Client: The target is a fluoroacetyl-CoA-specific thioesterase-like domain-containing protein from Thalassolituus.

Target sequence: MQIGDRYELEVDITAAYTAQGLCTTIEERFPEVLATAKMIALMELAASRLMTPLLAAGELSVGVHVNVTHIAPTPVGASVKVSAEYLGKPADFYEFEVRLEDAAGIAGAGTHGRAIVAEERLLQGAERRR

Starting nanobody, numbered sequentially: QVQLVESGGGLVRPGGSLRLSCAASGSTFGIYSYGWYRQAPGKQRELVARIFSNGIANYADSVKGRFTISRDNAKNAVYLQMNSLKPEDTAVYYCNAMEIGGSLLKYWGQGTQVTVSS

This is the structural model for those sequences.
């Protein structure tokens, strides 16, 4: 993976991708548009897929920071393109520009940092938090 | 807001050198990462080098060992030293500023033409 490498995926927004669809118990009402949390998940997926060739056996990538703005609402039934561009590695984290676009243009954008971790070590660390 | 002005482009023979400059003004210089992008006719703009606020630089494979990006925080300037130039390096070169973990906006200069004539 070199700087400027880019990955793009295209998805259709379904009711499952709304804040209403993401919640397991609901007395609250949320609009029938793409949830910010799902936009972030798709952005992480795009960056993660760019990193796949870097992973040795037993390694995963994990998100360490997300700094994005959800600029416009995308309705259920619309298509989006979600992309990540590798910006470089200033320290221990791989830095990405992430974007989400619908038919009207940019609907979300920002930066995302990811790290490579050994899965076994990560899970041992999580177990110690019990 | 950040304003970026590139200079130093021109016509050069294969194997020659050029140094591009990017003068930055407006907001605080030191919080930004700076990238040099290039765009050849009929192609998409591509990132060739980036220098982060901590001074760490990264390069595309096509320019590694030939190009060096640097920053001078005292002069609010970014440089791209281009050595061993090839015809394939012919493009408009753009300076870009981004705050990693900060503002969504990317700032662009007007571009400077580099022509490597074989």
């Amino acid at each position: 993976m070199q700087i400027g490498d880019r990955y793009e995926l295209e998805v259709d927004i379904t009711a499952a991708y709304t804040a209403q669809g993401l919640c397991t118990t609901i007395e609250e009402r949320f609009p029938e548009v793409l949830a910010t949390a799902k936009m972030i998940a798709l952005m992480e997926l795009a960056a993660s897929r760019l990193m796949t060739p870097l992973l040795a056996a037993g390694e995963l990538s994990v998100g360490v920071h997300v700094n994005v703005t959800h600029i416009a609402p995308t309705p259920v039934g619309a298509s989006v393109k979600v992309s990540a561009e590798y910006l470089g590695k200033p320290a221990d984290f791989y830095e990405f520009e992430v974007r989400l676009e619908d038919a009207a243009g940019i609907a979300g954008a920002g930066t995302h940092g990811r790290a490579i971790v050994a899965e076994e070590r990560l899970l041992q660390g999580a177990e110690r938090r019990r | 807001q950040v304003q970026l002005v590139e200079s130093g482009g021109g016509l050069v023979r294969p194997g020659g050198s050029l140094r591009l400059s990017c003068a930055a003004s407006g907001s605080t210089f030191g919080i930004y990462s700076y990238g040099w992008y290039r765009q050849a006719p009929g192609k998409q703009r591509e990132l060739v080098a980036r220098i982060f606020s901590n001074g760490i630089a990264n390069y595309a494979d096509s320019v590694k060992g030939r190009f060096t990006i640097s920053r001078d925080n005292a002069k609010n300037a970014v440089y791209l030293q281009m050595n061993s130039l090839k015809p394939e390096d012919t493009a408009v070169y753009y300076c870009n500023a981004m705050e990693i973990g900060g503002s969504l906006l990317k700032y662009w200069g007007q571009g400077t033409q580099v022509t490597v004539s074989s």

Consultant: All structures and binding effects here are predicted by computation, not measured.

Client: What does the first step, F52->Y, G102->N and L104->Y, do to the nanobody?

Consultant: The modelled interaction gets much weaker. In the parent sequence, F52 lies against target G88 and P90, the G102 backbone hydrogen-bonds to target N67, and L104 touches target V68, T69, I71 and A109. The larger side chains may crowd these sites, but the variant has no reliable pose to inspect.

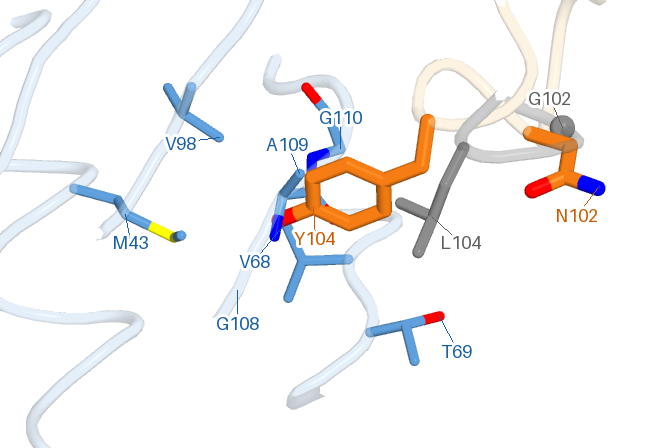
L104->Y and G102->N on the parent's pose near target V68, T69 and A109, with old side chains gray, new ones orange and the target blue. The close-ups each come from a single predicted structure, whose polar contacts are dashed; a bond that most other predictions lack is treated as absent in the text.

Client: What about R50->Q, F52->Y and G101->D?

Consultant: They come out far behind in the prediction, with no dependable placement. R50 normally rests on target L87, while the G101 backbone bonds to target N67 and T111. Aspartate might be repelled by nearby target E95, though any of the substitutions could be responsible.

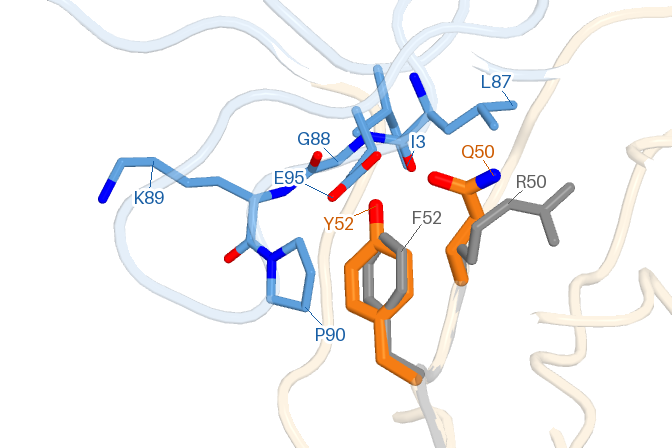
F52->Y and R50->Q on the parent's pose near target L87, G88 and P90.

Client: And I56->F with L104->H?

Consultant: This step is expected to reduce affinity sharply. I56 covers target P90, and L104 sits among mostly nonpolar target residues. A bulky ring at 56 or a polar one at 104 may fit poorly, but the new contacts are uncertain.

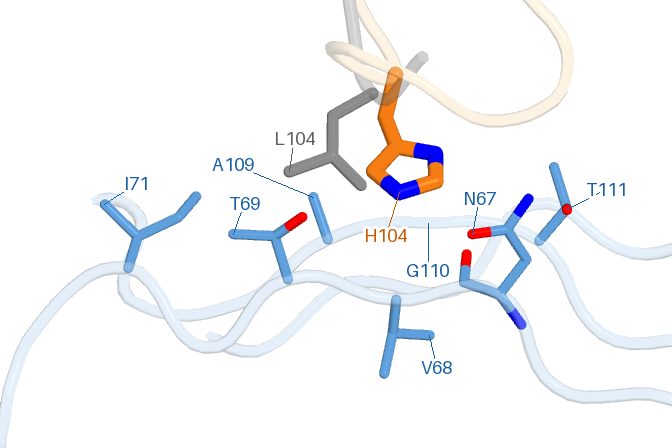
L104->H near target V68, T69, I71 and A109.

Client: How do I100->L and G101->S fare?

Consultant: They are predicted to be harmful. In CDR3, residue 100 trades its contact with target E95 for one with T111 and a backbone bond to N67. S101 only grazes target N67, losing both of glycine's hydrogen bonds, and framework Y37 loses its bond to target E85.

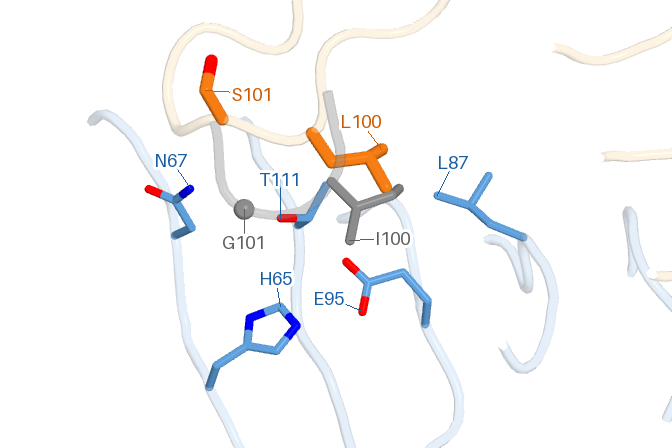
I100->L and G101->S near target N67, E95 and T111.

Client: What happens with I100->M and K106->D?

Consultant: The modelled interaction becomes far weaker, and no clear pose emerges. I100 touches target E95 in the parent sequence, and K106 forms a salt bridge with target E97. Aspartate would turn that attraction into repulsion, a plausible cause despite target R99 nearby.

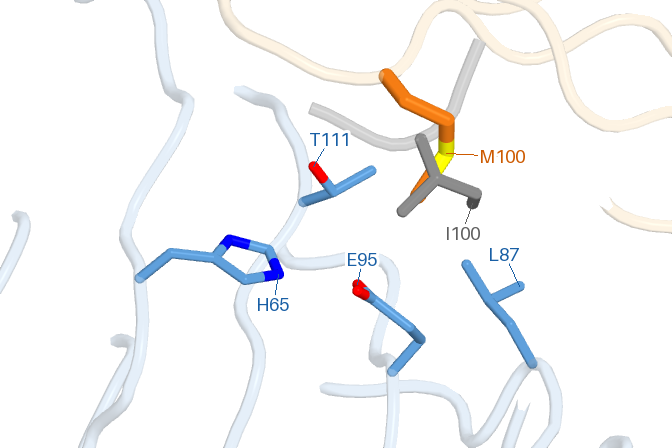
I100->M near target L87, E95 and T111.

Client: Suppose we take I100->L with G102->Q?

Consultant: The prediction is about level, so the parent sequence stays. L100 still touches target E95. Q102 gives up the bond to target N67 and Y37 its bond to target E85, but binder S103 gains contacts with target E97 and G110, perhaps compensating.

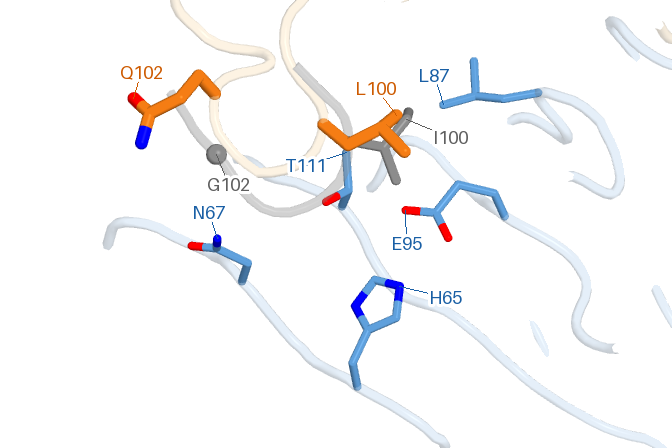
I100->L and G102->Q near target N67, E95 and T111.

Client: What of F52->Y, N54->F and G101->S?

Consultant: They are predicted to be very harmful, leaving the placement unresolved. N54 in CDR2 hydrogen-bonds to the backbone of target P90, which a phenylalanine side chain cannot do. Every step with F52->Y has fared badly, but always alongside other substitutions.

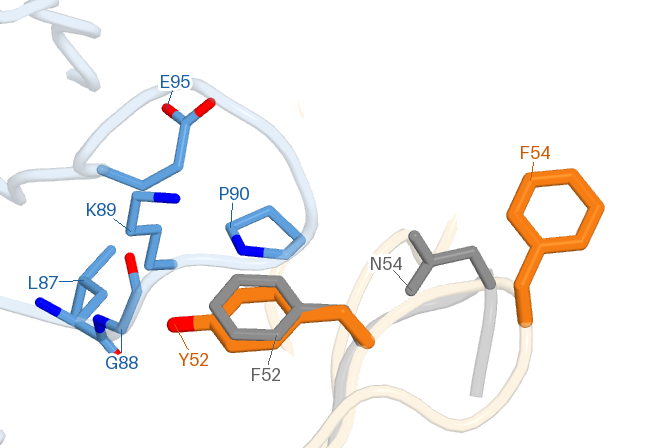
F52->Y and N54->F on the parent's pose near target G88, K89 and P90.

Client: And Y59->N plus M98->K?

Consultant: That pair falls far behind in the prediction, without a trustworthy pose. Y59 only brushes target I3, whereas M98 lies against target L87 and E97. Putting a charge against that leucine may be costly, even with a glutamate nearby.

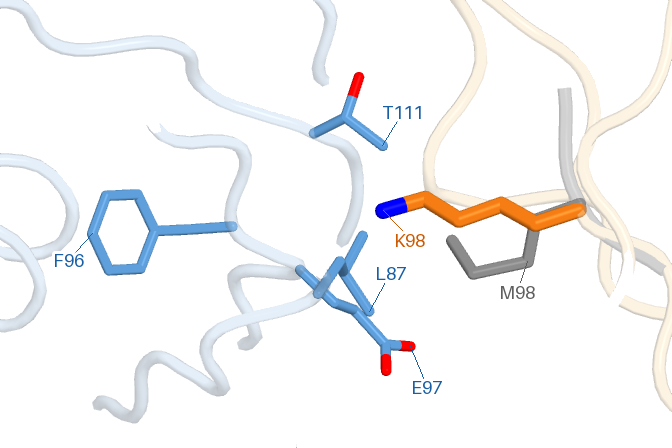
M98->K on the parent's pose near target L87 and E97.

Client: How about I100->M with S103->R?

Consultant: This step is expected to enhance affinity and becomes the parent sequence. Flexible M100 reaches target L87 and T111 as well as E95, while R103, replacing a serine with no stable contact, just skims target T69. The loop's backbone bond to target N67 from G101 is lost, but G102 gains bonds to target N67 and T69. Methionine's wider reach may help, which casts more suspicion on K106->D earlier.

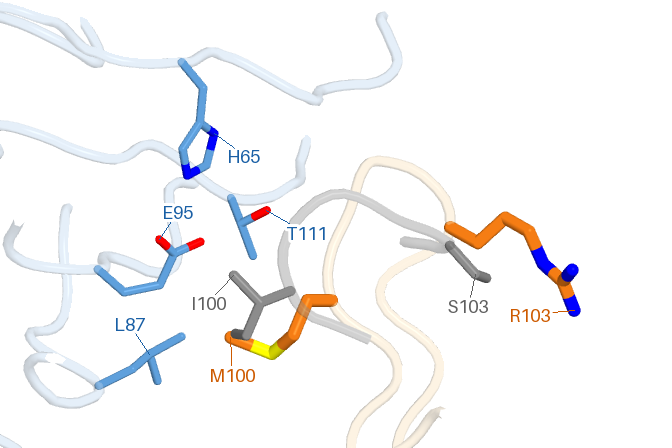
I100->M and S103->R near target L87, E95 and T111.

Client: What do I56->V, M98->L, L104->F and L105->E do?

Consultant: The modelled interaction gets stronger, and all four carry forward. V56 and L98 keep their contacts with target P90 and L87, and position 105 still has no lasting partner. Where L104 now touches target E97 and G110, F104 also covers A109 and T111, suggesting that a flat ring suits these strands. G102 loses its newly gained bonds, but Y37 regains target E85 and the M100 backbone bonds to target T111. No single substitution can take the credit.

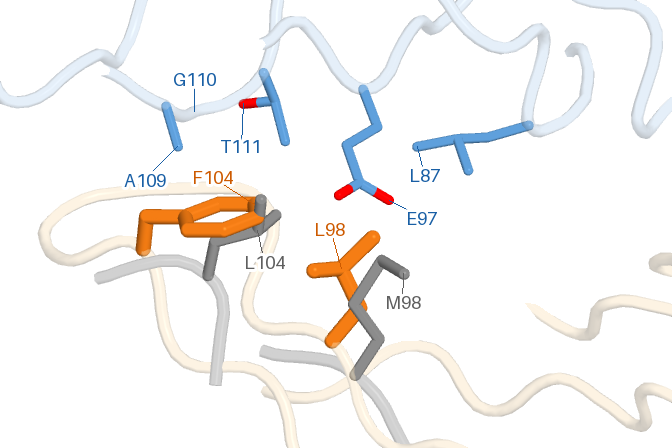
L104->F and M98->L near target L87, E97, A109, G110 and T111.

Client: And G30->S, E99->R and G101->R?

Consultant: These come out ahead in the prediction and join the parent sequence. G101 was hardly touching target N67, whereas R101 lies against target H65, hydrogen-bonds to it and forms a salt bridge with target E95. That long, positive side chain is the likeliest explanation, since binder S30 and R99 make no persistent contact.

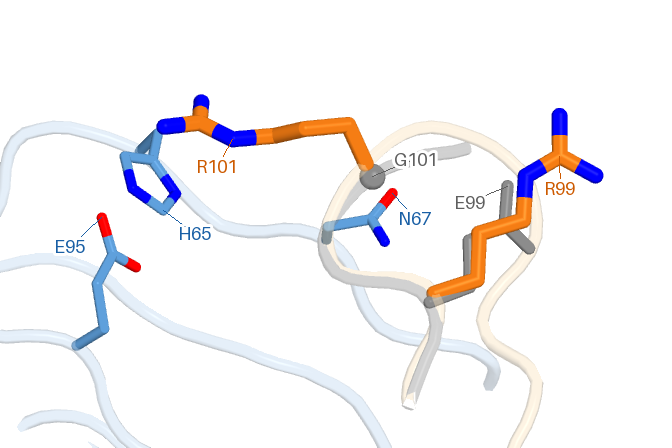
G101->R and E99->R near target H65, N67 and E95.

Client: What follows from Y59->R and L98->G?

Consultant: Affinity is expected to drop steeply. R59 grazes target I3 just as tyrosine does, but G98 has no side chain to cover target L87. Losing that nonpolar contact probably matters most, even though F52 gains a contact with target E95.

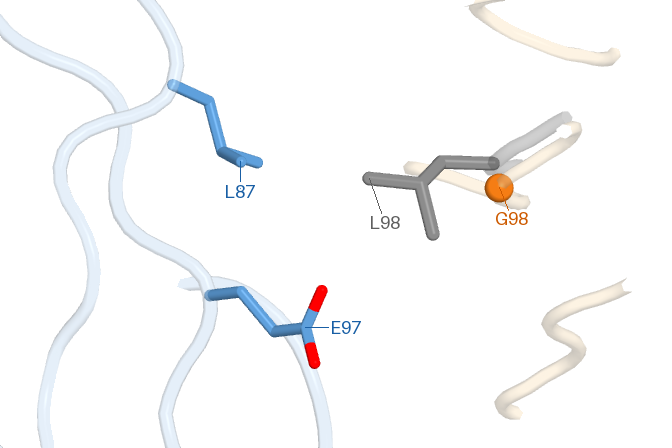
L98->G near target L87 and E97.

Client: Consider F52->L, L98->V, G102->D and F104->R.

Consultant: The prediction puts them far behind, with no settled pose. They remove the ring spanning target L87, G88 and P90 and the ring over target A109 to T111. They also shorten residue 98 and add charge where the binder meets target N67. The damage cannot be apportioned.

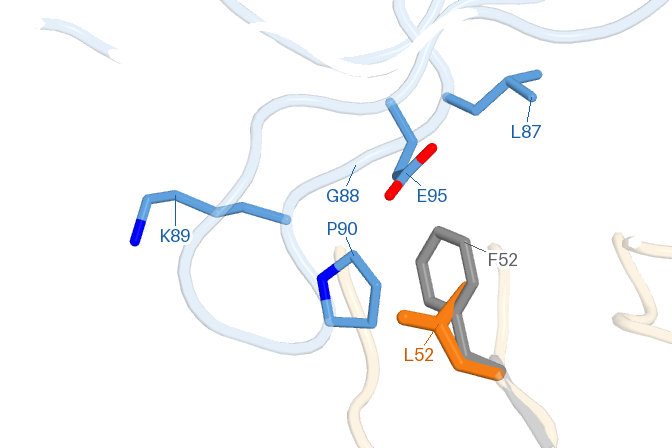
F52->L on the parent's pose near target L87, G88 and P90.

Client: What about F52->H, N54->K, R99->T and F104->I?

Consultant: The modelled interaction weakens greatly, and its geometry is uncertain. Binder R99 has no regular partner to lose. More likely costs are replacing both phenylalanines and disturbing N54's bond to target P90, with a lysine close to target K89.

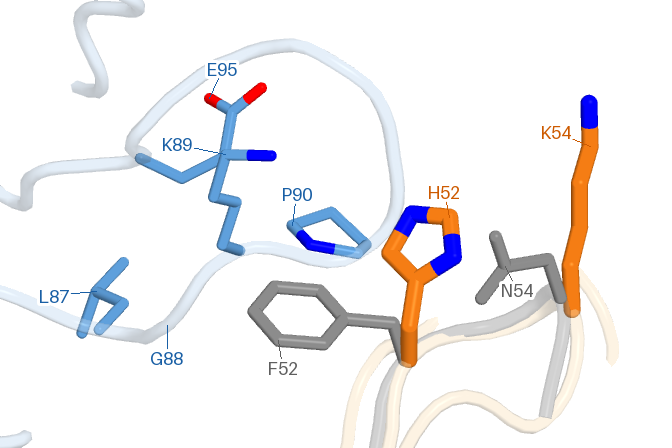
F52->H and N54->K on the parent's pose near target G88, K89 and P90.

Client: And N58->G, L98->Q, G102->A and K106->R?

Consultant: This step is predicted to be very harmful. G58 loses asparagine's contact with target G88 and its bond to the K89 backbone, and polar Q98 scarcely reaches target L87. Y37 also lets go of target E85, and F104 of target T111. A102 keeps the bond to target N67 and R106 the salt bridge with target E97, so positions 58 and 98 look more culpable.

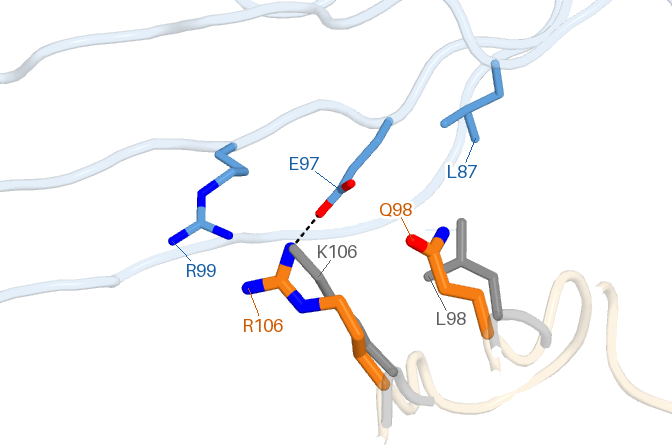
K106->R and L98->Q near target L87, E97 and R99.

Client: Which design is best overall?

Consultant: The one carrying G30->S, I56->V, M98->L, E99->R, I100->M, G101->R, S103->R, L104->F and L105->E. It comes out far ahead of the start in the prediction, with a confidently modelled interface.

Its sequence is: QVQLVESGGGLVRPGGSLRLSCAASGSTFSIYSYGWYRQAPGKQRELVARIFSNGVANYADSVKGRFTISRDNAKNAVYLQMNSLKPEDTAVYYCNALRMRGRFEKYWGQGTQVTVSS

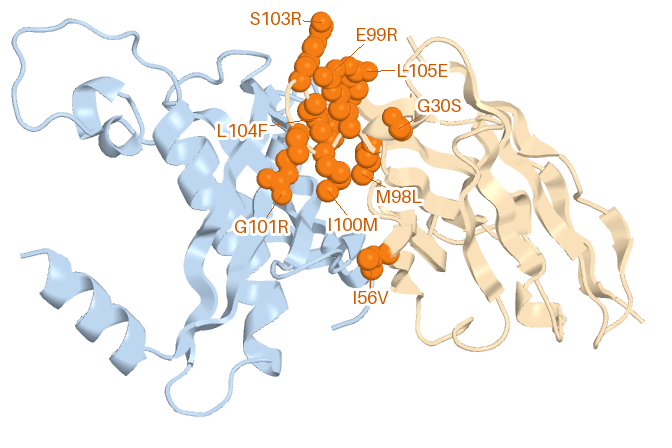
The final complex, with the target pale blue, the binder pale orange and side chains that differ from the start as orange spheres.

Client: What does this target want from a binder?

Consultant: The predictions favor nonpolar cover over target L87, G88 and P90, from F52, valine or isoleucine at 56, leucine or methionine at 98, and M100. They also favor F104 across target A109 to T111, and positive side chains at 101 and 106 facing target E95 and E97.

Around that core, the favored design keeps N54 and N58 bonding to the target backbone, Y37 to target E85, and the CDR3 backbone to target N67 and T111. Binder R50 rests on target L87, and framework L47 and D61 meet the target's N-terminus.

The predictions discourage replacing F52, shrinking residue 98 or making it polar, removing those asparagines, and placing acids at 101 or 106. Each warning rests on combined substitutions, so it remains an inference.